Interviewer: The target is the cytochrome b5 heme-binding domain of the uncharacterized Schizosaccharomyces pombe protein C330.03c: PISVTAEELAKHCSPDDCWMAIRGKVYNVTAYLPYHPVGPKKILKHSGVDATKPYLKHHDWVNEEELLKTSFVGYLV

The starting binder is a nanobody: QLQLVESGGGLVQAGGSMRLSCAASRNIEGFSMGWHRQAPGKQRELVAKIVRSKTDYADSVKGRFTISRDNTKNTVYLQMNSLKVEDTAVYYCAARALFADETYWGQGTQVTVSS

Structure prediction before any mutation:
Amino acid sequence: PISVTAEELAKHCSPDDCWMAIRGKVYNVTAYLPYHPVGPKKILKHSGVDATKPYLKHHDWVNEEELLKTSFVGYLV
Amino acid sequence: QLQLVESGGGLVQAGGSMRLSCAASRNIEGFSMGWHRQAPGKQRELVAKIVRSKTDYADSVKGRFTISRDNTKNTVYLQMNSLKVEDTAVYYCAARALFADETYWGQGTQVTVSS
């Protein structure tokens, strides 16, 4: 795993190159987008950013680490 | 839309076992699935959750309850063993997709454990 700055994370904010950070971990979710069961728009609105706050607001029991474990890039610094 | 229907609740003596089922109206692969319960006068609490094959449990039920899923039947189960009076509650099946706007809930099934 590598260290990812907010500046580097922000470069990955499109449907064909989509990253996000959740609880300190950065994920490349590009390949996950087609498999999202209610559609990719919900993921894309948080592309390229630290999405921890919106994640924690509603989803304290959703296990994002398991859903995204093959998408892990590195740690947000 | 996703619809969830729980079944399998009822009356059981303390120490007994019961299995709840949650039938989903569509494929549940990609959802985080969970069982919650609400006892009289209490807030609804997460009891068990499953994502893919990874399970996690509330401390109060660990070792006694087992969550499982059968994606070919779009069904989630909660096997409850060594039941206690404190487990008396309405049990709700829940589903959540990452960053979706809402949690999908079933109507609930009553579990009553008598001493």
């Amino acid at each position: 795993p590598i260290s990812v700055t907010a500046e580097e994370l922000a470069k990955h904010c499109s449907p064909d190159d989509c990253w996000m950070a959740i609880r300190g971990k950065v994920y490349n979710v590009t390949a996950y987008l087609p498999y999202h069961p209610v559609g990719p728009k919900k993921i894309l609105k948080h592309s390229g950013v630290d999405a921890t706050k919106p994640y924690l607001k509603h989803h304290d029991w959703v296990n994002e680490e398991e859903l995204l474990k093959t998408s892990f890039v590195g740690y947000l610094v | 839309q996703l619809q969830l229907v729980e079944s399998g609740g009822g009356l059981v003596q303390a120490g007994g076992s019961m299995r709840l089922s949650c039938a989903a109206s569509r494929n549940i692969e990609g959802f985080s699935m969970g069982w919650h319960r609400q006892a009289p006068g209490k807030q609804r609490e997460l009891v068990a959750k499953i994502v893919r094959s990874k399970t996690d449990y509330a401390d109060s039920v660990k070792g006694r309850f087992t969550i499982s899923r059968d994606n070919t039947k779009n069904t989630v189960y909660l096997q409850m063993n060594s039941l206690k009076v404190e487990d008396t509650a309405v049990y709700y099946c829940a589903a959540r997709a990452l960053f979706a706007d809402e949690t999908y809930w079933g109507q609930g099934t009553q579990v009553t454990v008598s001493s």

Numbering each chain sequentially, without an antibody scheme, where do they meet?

Designer: The binder's CDR3 loop sets L98 and F99 into a largely hydrophobic patch that includes target M20, I43, H46 and Y55. CDR1 lies by target P37 and V38, CDR2 by target E66 and L67, and several binder residues surround target W61. These structures are predictions, and every binding outcome is inferred from them, with nothing measured.

Interviewer: What's the verdict on the binder mutations F31->V/R52->Y? In CDR1, F31 rests on target P37 and V38. In CDR2, R52 touches target E66 and hydrogen-bonds to the L67 backbone.

Designer: Unfavorable: weaker predicted binding. The variant has no reliable placement on the target, so there are no new contacts to explain why.

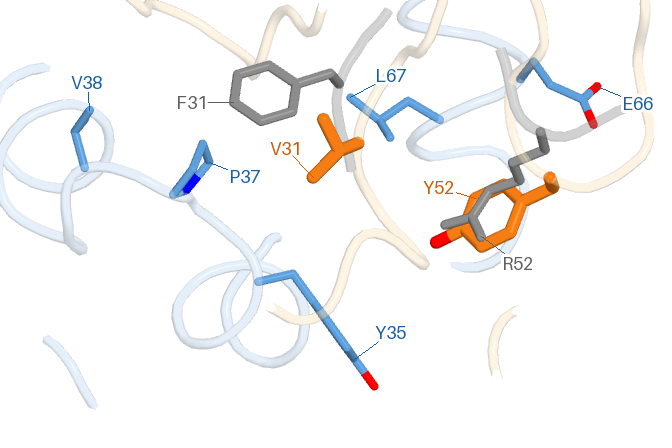
F31->V/R52->Y near target P37, V38, E66 and L67, with old side chains gray, new ones orange and target residues blue. Throughout, dashed lines are the polar contacts of just the one model drawn; the discussion ignores those that don't recur across predictions.

Interviewer: Take G30->S/S32->M/R52->W/A95->S. Binder G30 grazes target Y32, P37 and L67, S32 meets target W61 and V62, R52 is as before, and A95 brushes target W61. True or false: this variant is predicted to bind less tightly?

Designer: True, modelled binding is weaker, so the starting design stays. No dependable pose emerges. All four side chains grow, which makes crowding a possibility.

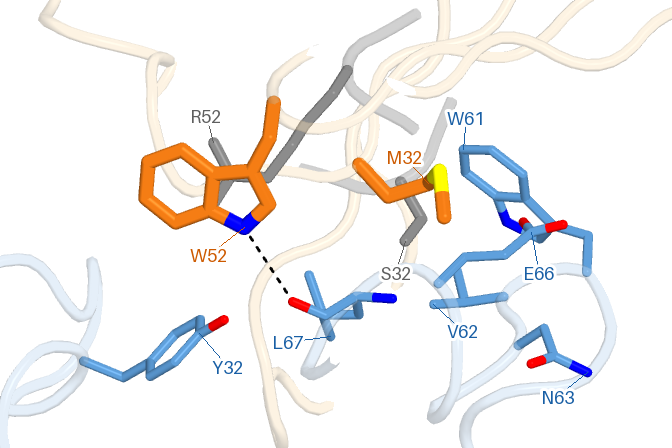
S32->M and R52->W beside target W61, V62, E66 and L67.

Interviewer: Might S32->A/F99->M/D101->E/T103->N weaken predicted binding? Binder S32 lies against target W61 and V62. In CDR3, F99 fills the hydrophobic patch, D101 forms a salt bridge with target K42, and T103 skims target W61.

Designer: The variant is predicted to be far stronger, in fact, and becomes the best design so far. Binder A32 keeps the same partners. M99 contacts target M20, I43, H46, P54 and Y55, E101 moves to target H58, and N103 hydrogen-bonds to target W61. CDR1 also gains hydrogen bonds to target Y35. Flexible methionine may fit the patch better than a rigid ring, but no single mutation can take the credit.

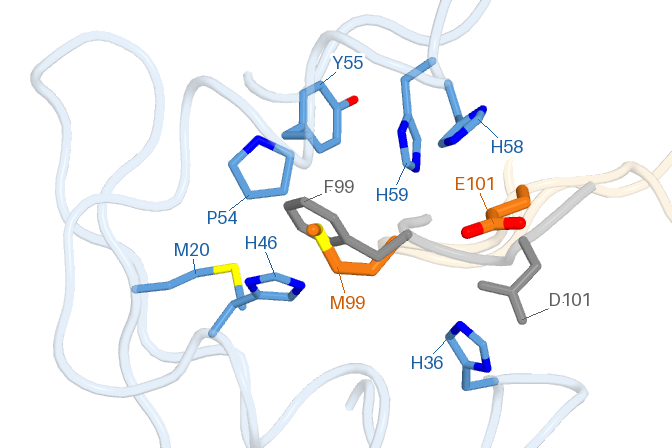
F99->M and D101->E with target M20, H46, Y55 and H58.

Interviewer: What's the likely effect of V51->F/A97->D? Binder V51, in CDR2, touches target E66 and L67, while A97, in CDR3, touches target Y35.

Designer: A large predicted loss, without a credible pose. Extra bulk at 51 or a partly buried charge at 97 could be responsible.

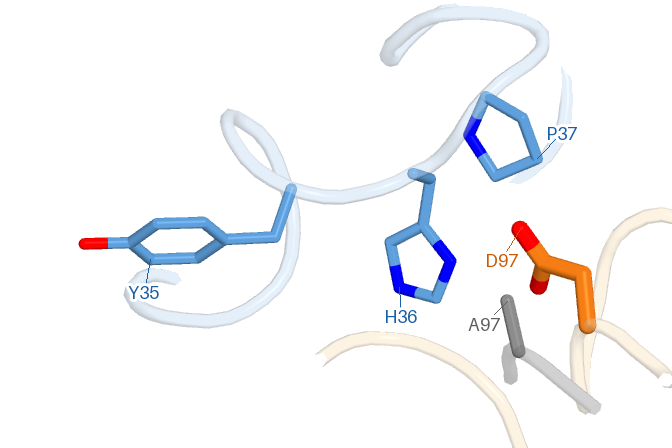
A97->D beside target Y35, H36 and P37.

Interviewer: And the verdict on R26->H/F31->L? Both CDR1 residues now lean on target Y35, and R26 hydrogen-bonds to the backbone of target P34.

Designer: Unfavorable: modelled binding weakens. Binder H26 makes no lasting contact, L31 shifts to target P37, and G30 loses its backbone bond to target Y35. Histidine may lack arginine's reach, though the two effects can't be separated.

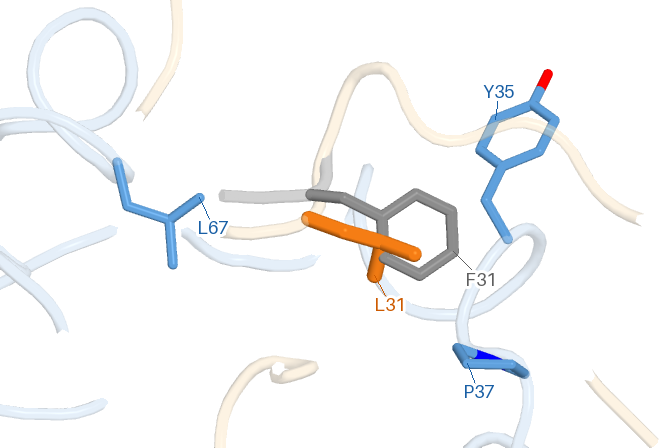
F31->L with target Y35, P37 and L67.

Interviewer: True or false: G30->R/F31->I is expected to bind less tightly than the best design so far? Both old residues engage target Y35, G30 through its backbone and F31 by packing.

Designer: False; it's predicted to bind more tightly, and both mutations carry forward. Binder R30 reaches target A31 and Y32, while I31 has no consistent partner. Arginine's long side chain plausibly covers surface that glycine cannot.

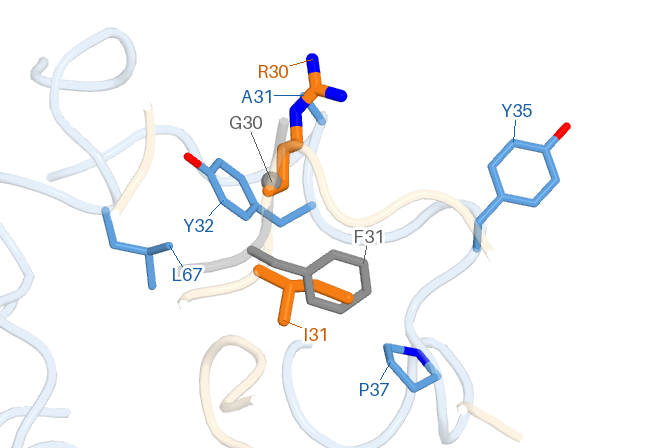
G30->R/F31->I near target A31, Y32 and Y35.

Interviewer: I wonder whether R30->L/R96->Q/A97->H/M99->V is predicted to make a weaker binder. R30 and M99 sit as you've described. Binder R96 bonds to the target H58 backbone and lies along H59, W61 and V62, while A97 meets target H36, P37 and H59.

Designer: Yes, far weaker in the prediction. Binder L30 touches target Y32 and Y35, and H97 adds hydrogen bonds to the target backbone. But Q96 loses the bond to target H58, and V99 retains only target M20 and H46. The additions may not repay an underfilled hydrophobic patch.

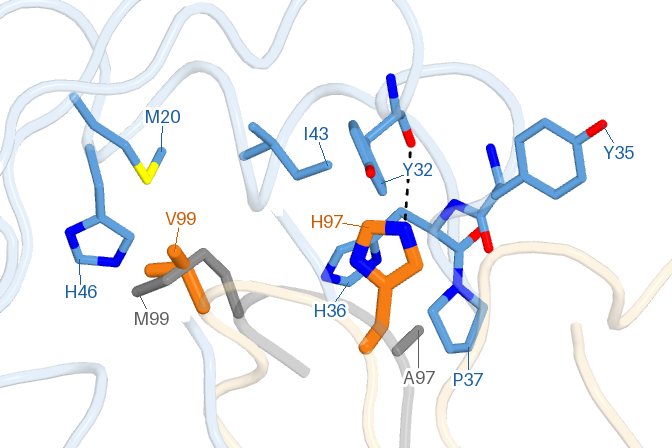
M99->V and A97->H among target M20, Y32, Y35, H36 and H46.

Interviewer: What's the likely effect of R30->A alone, trimming the side chain that lies on target A31 and Y32?

Designer: A loss in binding is expected. Alanine still touches target Y32 but no longer A31, which suggests that arginine's reach contributes.

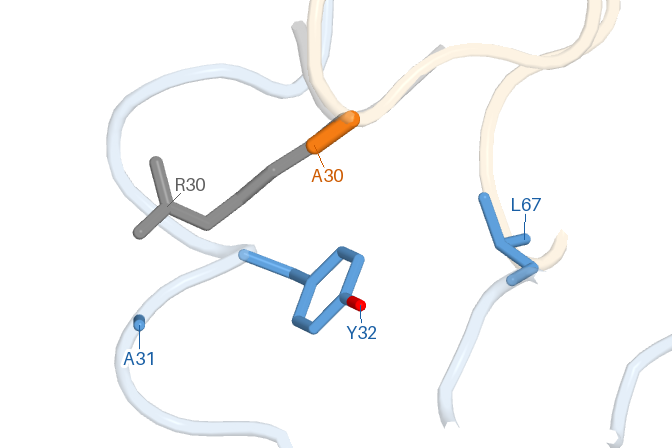
R30->A beside target A31 and Y32.

Interviewer: What's the verdict on N103->Y? The asparagine rests against target W61 and hydrogen-bonds to it.

Designer: Very unfavorable: much weaker computed binding. Tyrosine keeps both interactions and adds a bond to target D60, so its own contacts don't explain the drop. Elsewhere, binder R30 loses target A31 and framework L46 loses target W61, so perhaps the larger ring shifts the binder's seating.

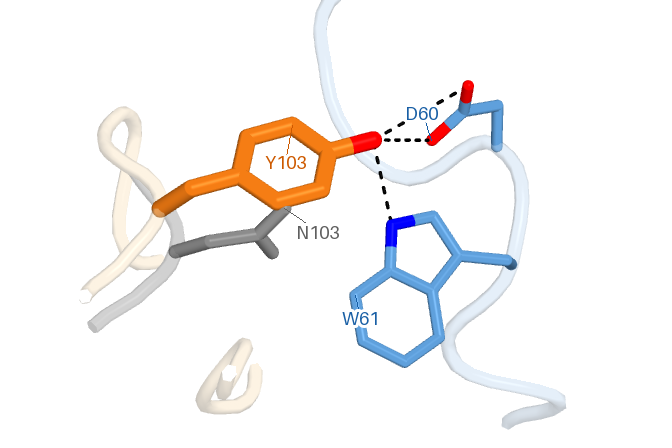
N103->Y with target D60 and W61.

Interviewer: Binder R52 currently hydrogen-bonds to target Y32 and touches L67. True or false: the R52->G variant is computed to bind less tightly?

Designer: False; predicted binding is tighter, making this the best design so far. Glycine only grazes target E66, so new contacts at that position don't account for it. Removing a bulky side chain may let the neighboring loops settle more comfortably.

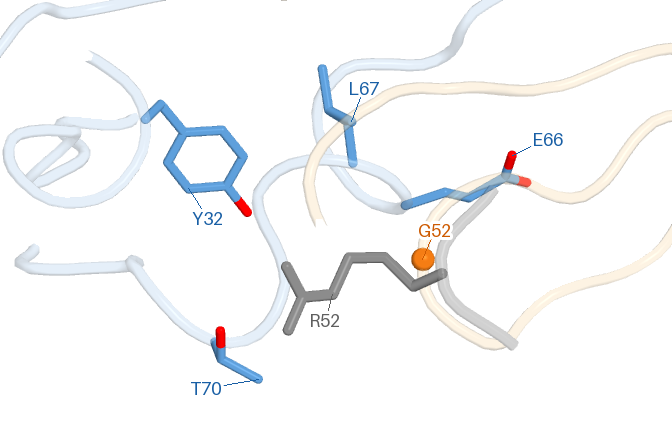
R52->G near target Y32, E66 and L67.

Interviewer: Could you tell me whether M99->Y weakens modelled binding? The methionine nestles among target M20, I43, H46, P54 and Y55.

Designer: Yes, greatly, by the prediction. Tyrosine keeps most of those neighbors and bonds to the backbone of target A51, but loses target I43. CDR1 contacts shift too. A rigid ring with a polar tip probably suits this space less well than a pliable, nonpolar chain.

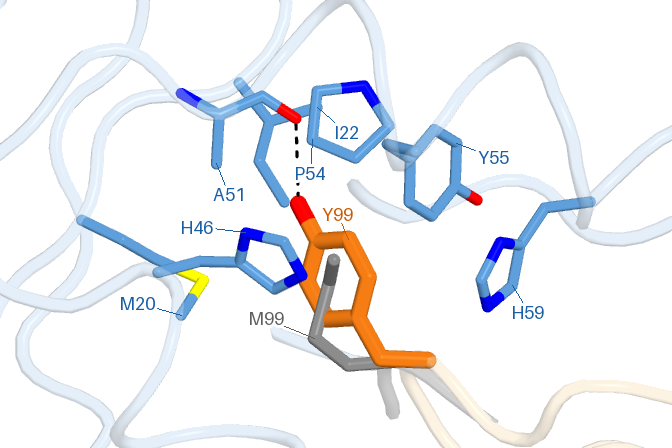
M99->Y among target M20, H46, A51, P54 and Y55.

Interviewer: What should we expect from K49->F/A97->N? Binder K49, in CDR2, lies against target W61 and bonds to its backbone. A97 touches target P37 and makes a backbone bond to target H59.

Designer: A large loss in modelled binding, with no trustworthy pose. Phenylalanine cannot supply lysine's side-chain hydrogen bond, and asparagine may be too big at 97. Either could matter.

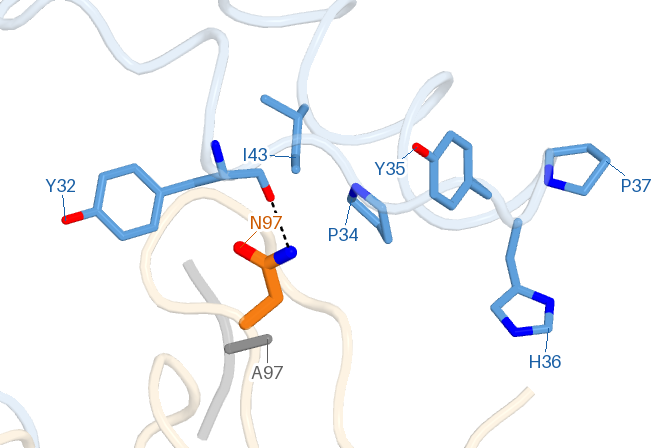
A97->N near target Y35, H36 and P37.

Interviewer: Your verdict on E29->N/R30->G/D56->R/R96->G? Binder E29 touches target Y35, to which R30 now also hydrogen-bonds. D56 sits near the like-charged target E66, and R96 spans target H58, H59, W61 and V62.

Designer: Strongly unfavorable in the prediction, and the placement is uncertain. Reversing the charge at 56 looks helpful in isolation, but stripping away two well-connected arginines may overwhelm any benefit.

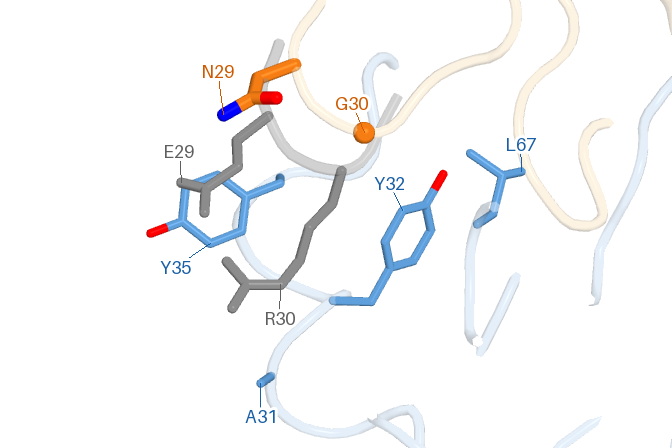
E29->N and R30->G beside target A31, Y32 and Y35.

Interviewer: True or false: M33->R/G34->I/E101->I/N103->L is predicted to bind less tightly? Binder M33 and G34 scarcely reach target W61, E101 holds target H58 through packing and a backbone bond, and N103 bonds to target W61.

Designer: True, far less tightly as computed, with no convincing pose. Leucine cannot make asparagine's side-chain bond, and the changes at 33 and 34 might disturb the nanobody's own packing.

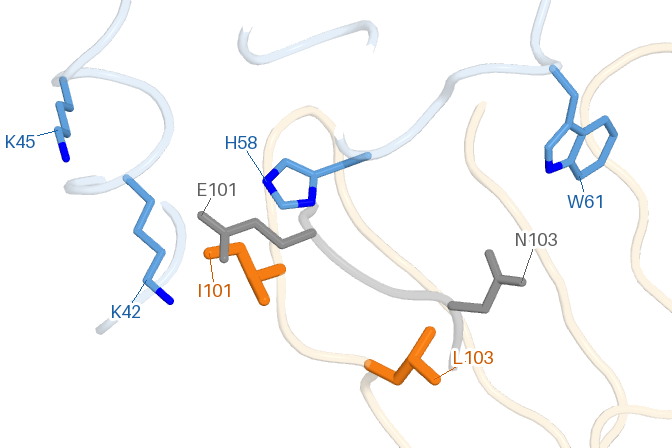
E101->I and N103->L with target K42, K45, H58 and W61.

Interviewer: Would E101->N by itself, at that contact with target H58, be expected to make a weaker binder?

Designer: Yes, a weaker one is predicted. Asparagine preserves both the packing and the backbone bond, so the local contacts leave this unexplained. The missing negative charge may matter, as may the loss of binder R30's bond to target Y35.

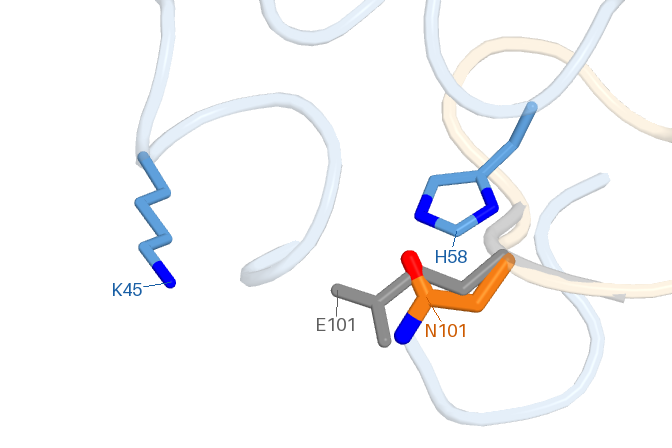
E101->N beside target K45 and H58.

Interviewer: What's the likely effect of I31->M/V51->N/D56->Y/M99->N? Binder I31 now touches target Y35, V51 meets target E66 and L67, D56 is near that same glutamate, and M99 occupies the hydrophobic patch.

Designer: A steep predicted loss, and no pose firm enough to read. Putting polar asparagine in place of two nonpolar contact residues is a plausible cause.

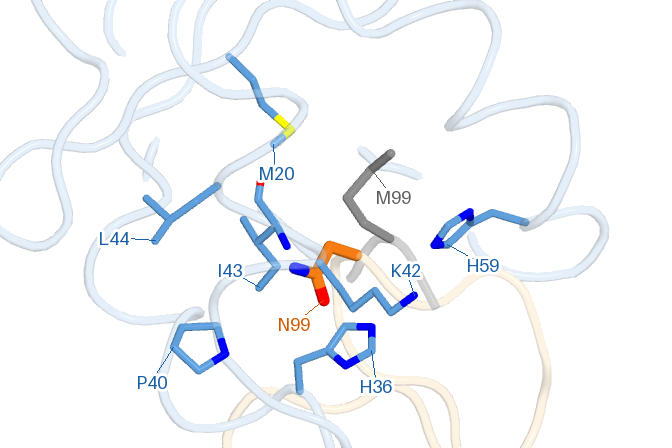
M99->N, laid onto the earlier design's pose, near target M20, H36, I43 and H59.

Interviewer: What's the verdict on E29->F, where the CDR1 glutamate rests on target Y35?

Designer: Unfavorable: weaker expected binding. Phenylalanine touches the same tyrosine, so the contacts offer no clear reason. Glutamate may be better suited to a position partly exposed to water.

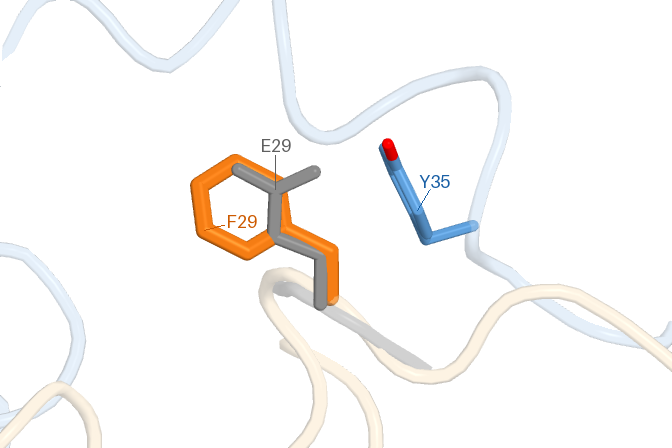
E29->F next to target Y35.

Interviewer: True or false: R96->F/E101->T is expected to bind less tightly? Both old residues hydrogen-bond to target H58, and R96 also lies across target H59, W61 and V62.

Designer: True, by a wide predicted margin. Binder F96 extends the packing to target Y55 and L67, and T101 still touches target H58. But both hydrogen bonds disappear, as does binder A97's bond to target H59. Added hydrophobic contact apparently cannot replace those anchors.

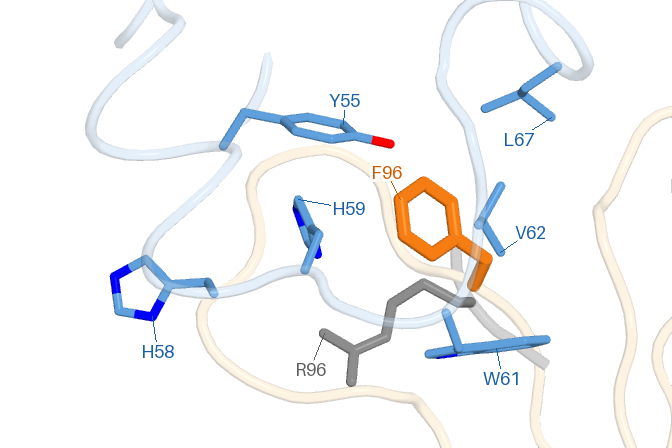
R96->F among target Y55, H58, H59, W61, V62 and L67.

Interviewer: Might R30->W weaken predicted binding? The arginine covers target A31, Y32 and Y35, with a hydrogen bond to Y35.

Designer: Yes, it's modelled as much weaker. Tryptophan keeps only target Y32, while binder I31 loses target Y35 and R26 loses its bond to target P34. Together with the alanine variant, this suggests that the position needs flexible reach and a polar tip more than size.

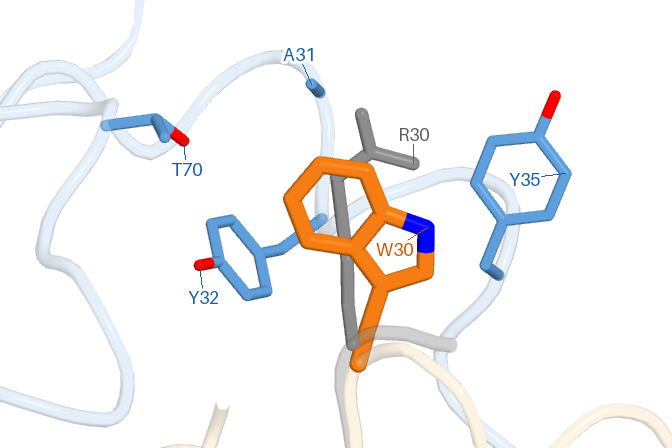
R30->W near target A31, Y32 and Y35.

Interviewer: Which design is best overall?

Designer: The one carrying G30->R/F31->I/S32->A/R52->G/F99->M/D101->E/T103->N. It is predicted to bind far better than the start, with a confidently modelled interface. Its sequence is: QLQLVESGGGLVQAGGSMRLSCAASRNIERIAMGWHRQAPGKQRELVAKIVGSKTDYADSVKGRFTISRDNTKNTVYLQMNSLKVEDTAVYYCAARALMAEENYWGQGTQVTVSS

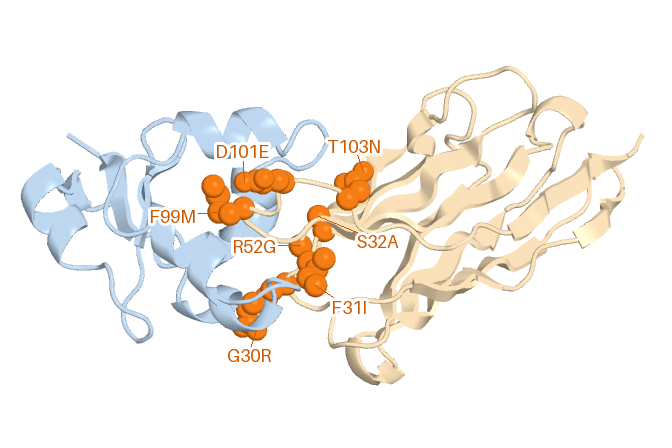
The whole final complex, with the target pale blue, the binder pale orange and side chains that differ from the start as orange spheres.

Interviewer: So what does this target want from a binder?

Designer: The predictions favor a nonpolar CDR3 tip, with binder L98 against target I43, Y55 and L68, and flexible M99 reaching target M20, H46 and P54. Around it they favor polar anchors: R96 and E101 at target H58, and K49 and a compact N103 at target W61. In CDR1, long, polar R30 suits target Y32 and Y35, and in CDR2 glycine is preferred to arginine at 52. Small nonpolar residues at binder positions 32, 51 and 97 also appear to fit, though these, like 49 and 96, change only alongside other mutations, and L98 is never varied.

The predictions argue against shortening R30, swapping E101 for asparagine, or installing the aromatic rings tried at 29, 30, 99 and 103. Here an extra contact or hydrogen bond can come with weaker predicted binding, so judge each mutation by what the rest of the interface keeps.